# Mutating a minibinder against a bacterial carrier domain-containing protein

Target sequence: MNRNEIVRGVCECVAGVVDTDPSNVQEGDRILEDLGADSLDLLDLVFQLEQRFKIKISPRDIERRAQKELGGIPLEVEGVYTPEAIEQLRRAMPEVPHEELSEGLRSADLPRSFRVATFVRLVTRLMEEQYG

Starting minibinder: ERERREAELEFEEKAARLLRRYKSTTDDPEYYEFVASLLKAIVRNHHHHDDNDEERFFYKFFYFLFILLS

A model of the two together, with the target as the first chain:
């Protein structure tokens, strides 16, 4: 599956979640701030992407890794990301401007920076990992 | 007060509808319970904005989702 097919599929899933036409969804759009999604819509989007692309997101591995990090170097202190966590986020989400991923970022505010392109990258990586 | 409570109930109903739809499309009971836990954390965060480990699980879910693949 090429990039254009992934982009189209992700845009269709996003459009369905926020109840709009796929032509209104651009890769640069912020899911919450520009398209009006809420936290429930974000989880729904993950679910829709799993079904659309036949990929598995491993919640057990994610939960296990989160608990391992709680036993090690903290990712956040009092709801604010550490400098190490910010650096990891900047590497993982190059489509997000550095100004949005800077010191003082609260963990509760991270989803406001998620763009459609963020999920295009997620799907691309998952498909490479599971089918590549 | 009344308007805020009505909005909270609408949000809870949205979460319940999503969970029911997910149940009808998955045959993995452990994964279903995980999704239910995340939805509960989202609803709790929406209503209270309290501390706690459940709220941090929700935000850590997305953090690790993207970090695992970078």
């Amino acid at each position: 599956m090429n990039r254009n097919e992934i982009v189209r599929g992700v845009c269709e899933c996003v459009a369905g979640v926020v109840d709009t036409d796929p032509s209104n969804v651009q890769e640069g759009d912020r899911i919450l701030e520009d398209l009006g999604a809420d936290s429930l819509d974000l989880l729904d989007l993950v679910f829709q992407l799993e079904q659309r692309f036949k990929i598995k997101i491993s919640p057990r591995d994610i939960e296990r890794r989160a608990q391992k990090e709680l036993g090690g170097i903290p990712l956040e202190v009092e709801g604010v990301y550490t400098p190490e966590a910010i650096e990891q986020l900047r590497r993982a989400m190059p489509e997000v401007p550095h100004e949005e991923l800077s010191e003082g970022l609260r963990s509760a505010d991270l989803p406001r920076s998620f763009r459609v392109a963020t999920f295009v990258r997620l799907v691309t990586r998952l498909m490479e990992e599971q089918y590549g | 007060e009344r308007e805020r409570r009505e909005a909270e109930l609408e949000f809870e109903e949205k979460a319940a509808r999503l969970l029911r739809r997910y149940k009808s499309t998955t045959d993995d009971p452990e994964y279903y319970e995980f999704v239910a836990s995340l939805l509960k954390a989202i609803v709790r965060n929406h209503h209270h904005h309290d501390d706690n480990d459940e709220e941090r699980f929700f935000y850590k879910f997305f953090y690790f989702l993207f970090i695992l693949l970078s």

Every structure and outcome here is a model's prediction, and none was measured in a laboratory.

## F62M and Y63F

With F62M and Y63F in helix 3, the model judged the mutant about as likely to bind as the starting design, which remained the incumbent. M62 kept the target's F114 but lost L42 and V46. F63 stayed against the target's L75, Y81, A85 and L89 while giving up a hydrogen bond to Q88, suggesting that the tyrosine hydroxyl was dispensable.

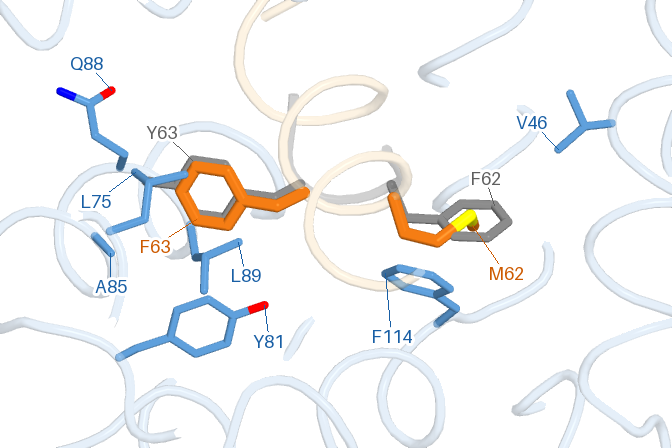
Y63F and F62M near target V46, Y81, Q88 and F114, with old side chains gray, new ones orange and target residues blue. Each close-up shows one of several predicted models, with close polar atoms joined by dashes; only those that persist from model to model count as bonds in the text.

## F34N and F62S

F34N in helix 2, together with F62S, made binding less likely by the model. N34 lost the target's P59, and S62 traded L42, V46 and F114 for L110 and P111 as the binder settled into a different position. Small polar side chains probably could not replace the rings on these nonpolar surfaces.

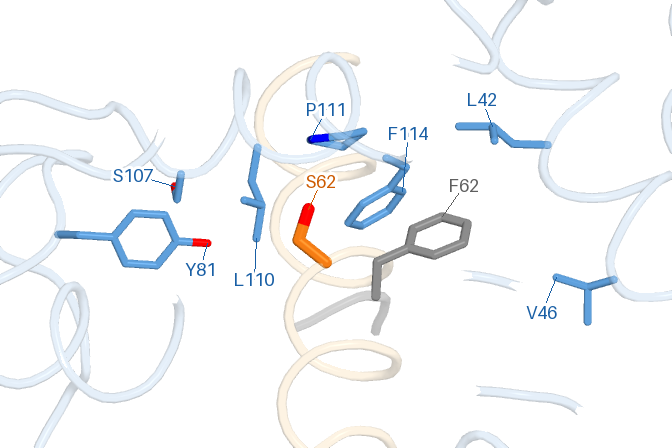
F62S with target L42, V46, L110, P111 and F114.

## A15I and E30R

The mutant carrying A15I in helix 1 and E30R in helix 2 was far less likely to bind, by the model, which could not place it reliably. A15 had rested against the target's L40, and E30 had formed a salt bridge with the target's R60. Crowding at the first site or charge repulsion at the second could have been responsible.

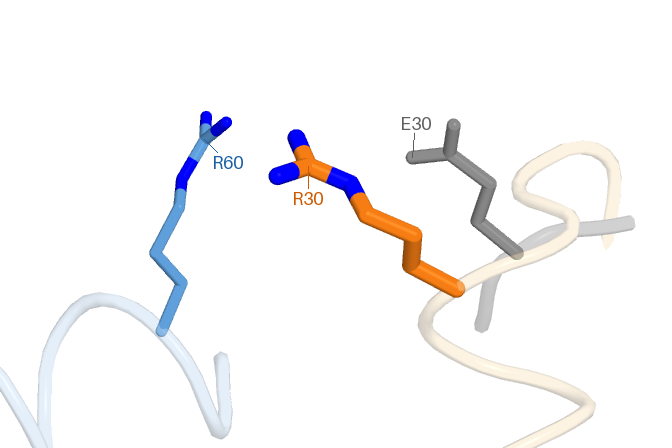
E30R beside target R60.

## L39D and I67R

L39D in helix 2 and I67R in helix 3 left the binder far less likely to bind in the prediction, with no dependable arrangement of the complex. L39 had touched the target's L43, and I67 its Q88 and L89. Burying charges against leucines is costly, which may explain the result.

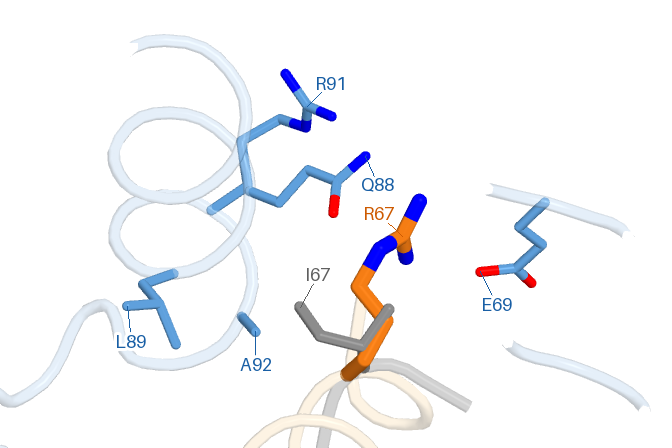
I67R near target Q88, L89 and A92.

## L65R and S70Q

The predicted chance of binding hardly moved with L65R in helix 3 and S70Q at the C-terminus, so the incumbent stayed. The new arginine lost the target's L122 but lay along I57 and I62 and hydrogen-bonded to the I57 backbone, perhaps offsetting its closeness to the target's own R65. Q70 touched the target's A92, as serine had.

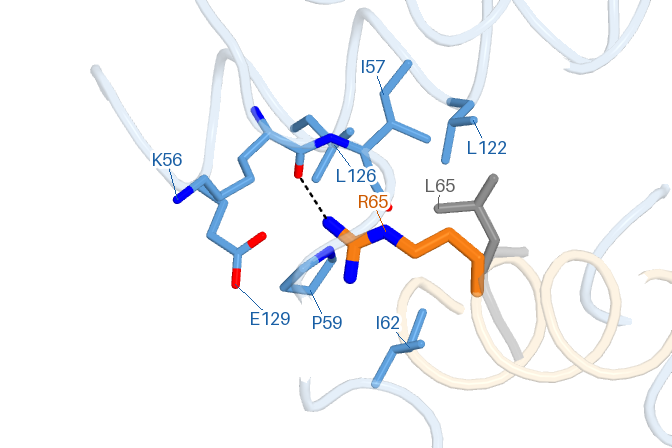
L65R among target I57, I62 and L122.

## F58Y and L69A

F58Y and L69A, both in helix 3, made the mutant more likely to bind by the model, and it became the incumbent. F58 had only grazed the target's S39, whereas Y58 sat against it and hydrogen-bonded to its backbone. A69 largely withdrew from the target's L122, R125 and L126. The new bond is a plausible source of the gain, though the mutations were not tested separately.

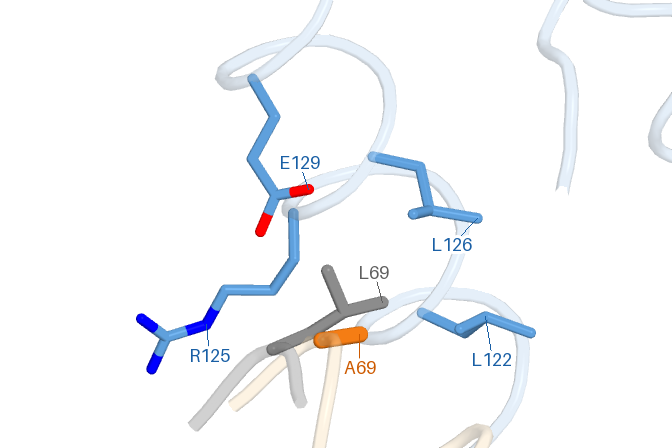
L69A facing target L122, R125 and L126.

## V35I and Y58H

By the model, V35I in helix 2 with Y58H was about as likely to bind as the incumbent, which was kept. I35 lost the target's F47 and only brushed L43, while H58 lost the bond to S39 and found no lasting partner. These losses do not explain the even result, and they caution against crediting too much to Y58.

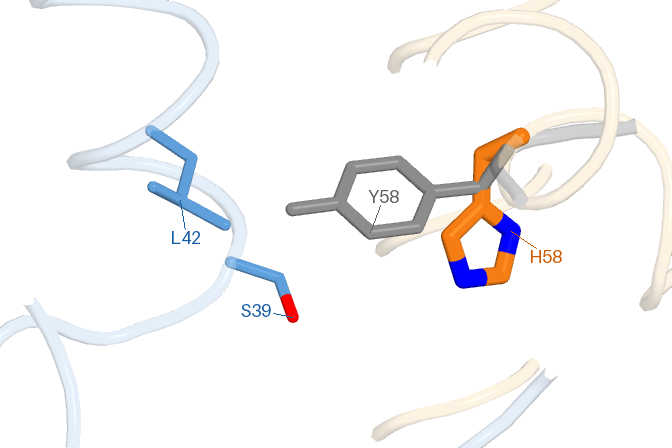
Y58H near target S39 and L42.

## T25F, F62I and Y63A

Binding became less likely in the model after T25F in helix 1, F62I and Y63A. F25 gained contact with the target's Q51, but I62 retained only F114, and A63 only Y81. A new salt bridge from binder K60 to target E76 apparently could not make up for removing the neighbouring rings.

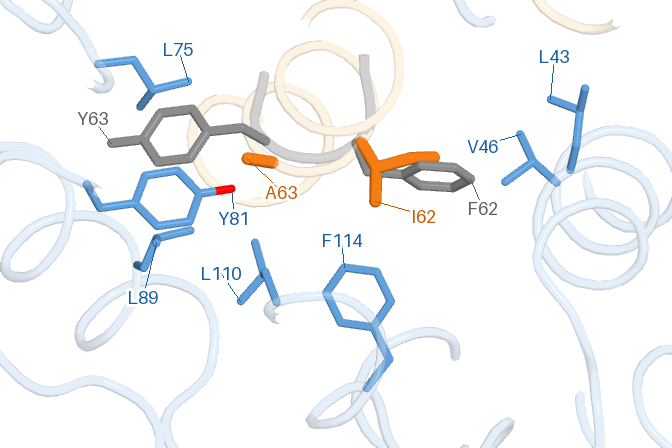
Y63A and F62I with target V46, L75, Y81, L89 and F114.

## E30I, Y63D and L68E

The model rated the combination of E30I, Y63D and L68E less likely to bind. I30 lost the salt bridge to the target's R60. D63 hydrogen-bonded to the target's Y81 but left L75, A85 and L89 and sat near the acidic E76. In helix 3, E68 exchanged contact with the target's I62 for a salt bridge to R65, close to the acidic E69. Lost nonpolar contact and like-charge repulsion probably outweighed the new bonds.

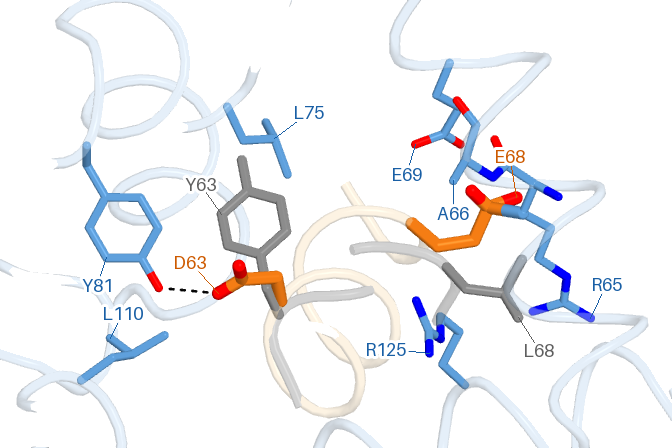
Y63D and L68E with target R65, E69, L75 and Y81.

## F11M and F62T

Pairing F11M in helix 1 with F62T gave a mutant far less likely to bind, by the model, and no trustworthy pose emerged. F11 had covered the target's L40, and F62 the patch formed by L42, V46 and F114. Threonine may have been too small and polar for that patch, although F11M could have contributed.

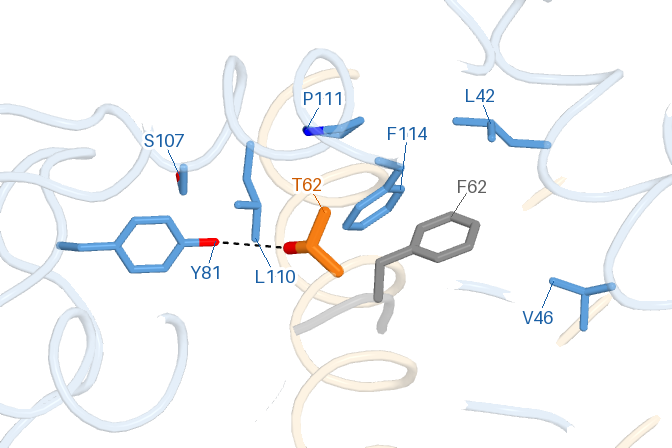
F62T with target L42, V46 and F114.

## Y59V and L65F

Y59V and L65F in helix 3 lowered the modelled likelihood of binding. Y59 had spanned the target's S107, A108 and P111, but valine reached only S107. F65 kept the target's I57 and L122 and swapped I62 for L126. The shorter reach at 59 may have mattered, as may a rigid ring at 65, where flexible arginine had been tolerated.

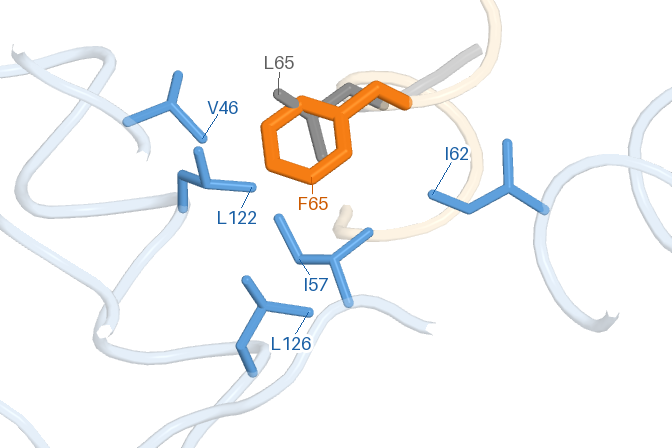
L65F among target I57, I62, L122 and L126.

## Y22Q and Y31D

Y22Q in helix 1 and Y31D in helix 2 produced a new incumbent, far more likely to bind by the model. Q22 touched the target's F47, as tyrosine had. D31 gave up a hydrogen bond to the target's E50, stayed against P59, and bonded to S58 and the backbone of R60. Aspartate suits the exposed backbone amides at the start of a helix, so it may have capped the target helix beginning there.

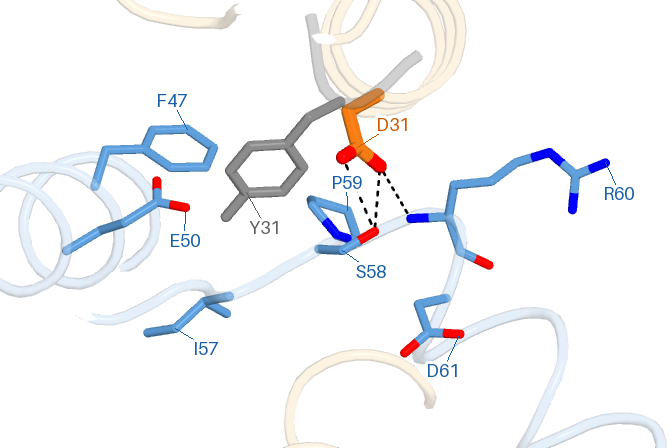
Y31D with target E50, S58, P59 and R60.

## F34Y, Y63F and A69Q

F34Y, Y63F and A69Q left binding about equally likely in the model, and the incumbent stood. Y34 met the same target residues as phenylalanine: P59, R60 and E63. F63 kept its nonpolar neighbours but lost hydrogen bonds to the target's A85 backbone and Q88. Q69 extended beyond the target's L126 to L122 and R125, with no evident net benefit.

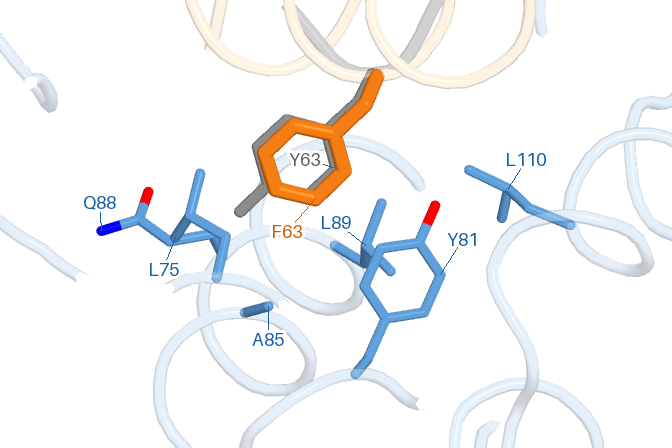
Y63F among target L75, Y81, A85, Q88 and L89.

## L38N and A69R

With L38N in helix 2 and A69R, the mutant was less likely to bind, by the model. N38 let go of the target's L43. R69 made a backbone hydrogen bond to the target's R65 but lay against the positively charged R125. Either the lost hydrophobic contact or the repulsion could account for the decline.

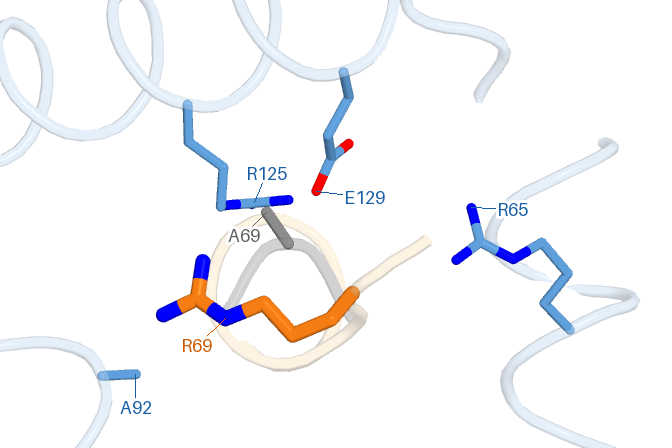
A69R near target R65 and R125, with the old binder laid onto the new pose.

## Q22Y, Y63F and I67V

The model found Q22Y, Y63F and I67V together more likely to bind, and this mutant took over as incumbent. The restored Y22 still touched the target's F47, hinting that Y31D had driven the earlier gain. F63 again kept its pocket without the hydrogen bonds, and V67 held the target's Q88 but lost L89. These contacts do not explain the improvement, though elsewhere binder D31 gained a salt bridge to target K56, and binder F61 reached target L43.

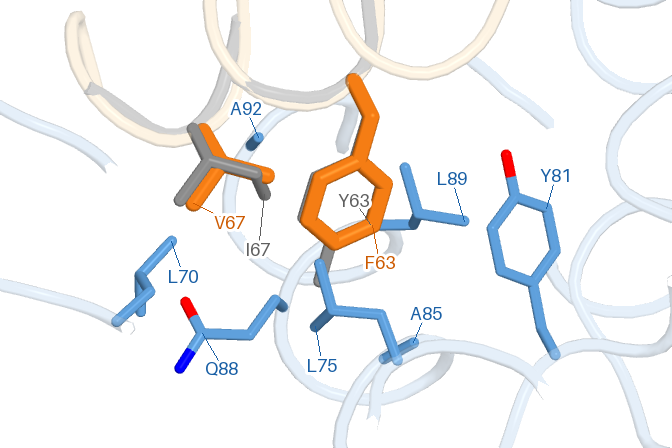
Y63F and I67V with target L75, Y81, Q88 and L89.

## L39I and K60R

L39I and K60R raised the predicted likelihood of binding, and both were carried forward into a new incumbent. I39 added the target's L40 to its contact with L43. In helix 3, K60 had only skimmed the target's E76, whereas the arginine formed a salt bridge with E63. Binder L18 also reached target L40 and L43, so both a closer hydrophobic fit and the charge pair may have helped.

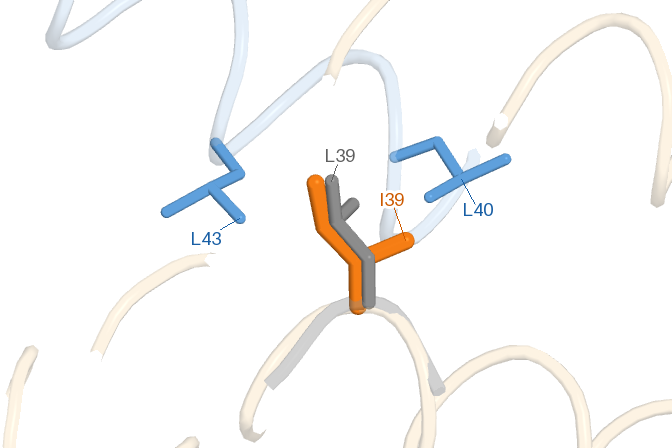
L39I against target L40 and L43.

## F62M, L68F and S70Q

F62M, L68F and S70Q yielded a mutant that the model considered less likely to bind. M62 kept the target's L42 and F114 but lost L43 and V46. F68 left the target's I62 and spread over R65, A66, E69 and L70, while Q70 moved from A92 to hydrogen-bond with R65 and R125. Since F62M and S70Q had each been tolerated in earlier mutants, L68F or the combination may have been responsible.

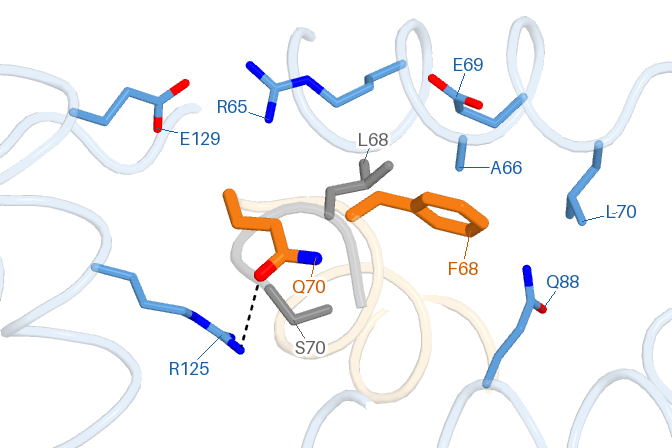
L68F and S70Q with target R65, A66, E69, L70 and R125.

## A15W and A69Q

After A15W and A69Q, binding was less likely by the model. W15 touched the target's L40, as alanine had, and Q69 reached R125 and L126, while binder F11 lost target D38. A69Q had appeared in a neutral mutant and A15I in an unfavorable one, which points tentatively to limited room at position 15.

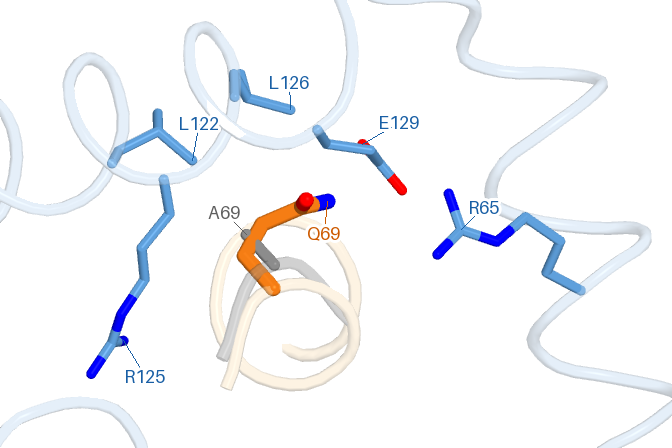
A69Q near target R125 and L126.

## What this target wants from a binder

The best design was the incumbent formed by L39I and K60R. It carried Y31D, L39I, F58Y, K60R, Y63F, I67V and L69A, and the model found it far more likely to bind than the start, with a confidently predicted interface.

Final sequence: ERERREAELEFEEKAARLLRRYKSTTDDPEDYEFVASLIKAIVRNHHHHDDNDEERFYYRFFFFLFVLAS

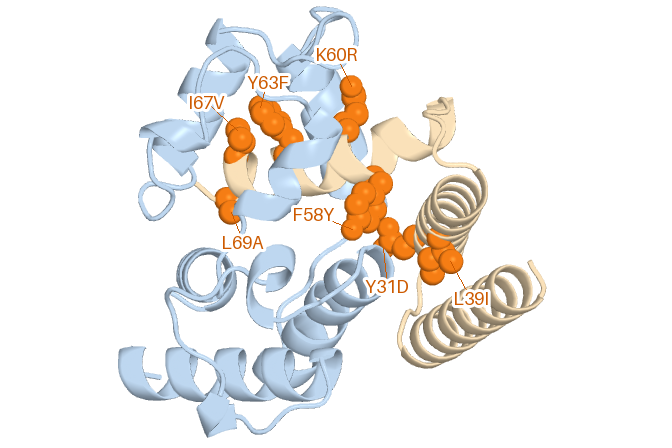
The final complex, with the target pale blue, the binder pale orange and side chains that differ from the start as orange spheres.

The predictions favor large hydrophobic side chains along helix 3: F62 against the target's L42, V46 and F114, an aromatic ring at 63 against L75, Y81 and L89, and Y59 over S107 to P111. Binder F61, F64 and F66 extended this surface but were never varied. Binder F11, L18, L38, I39 and I42 supplied nonpolar cover for the target's L40 and L43.

Around that core, the predictions favor matched polar groups: binder D31 at the target's S58 and R60 backbone, binder E30 opposite target R60, and binder R60 opposite target E63. The unvaried K14 and R21 paired with the target's D38, D41 and D44. Alanine sufficed at binder positions 15 and 69.

The predictions argue against small or polar replacements at binder positions 62 and 63, polar or charged groups at 38, 39 and 67, bulk at 15, and positive charge facing the target's R60 or R125. Because every mutant combined mutations, these preferences remain inferences.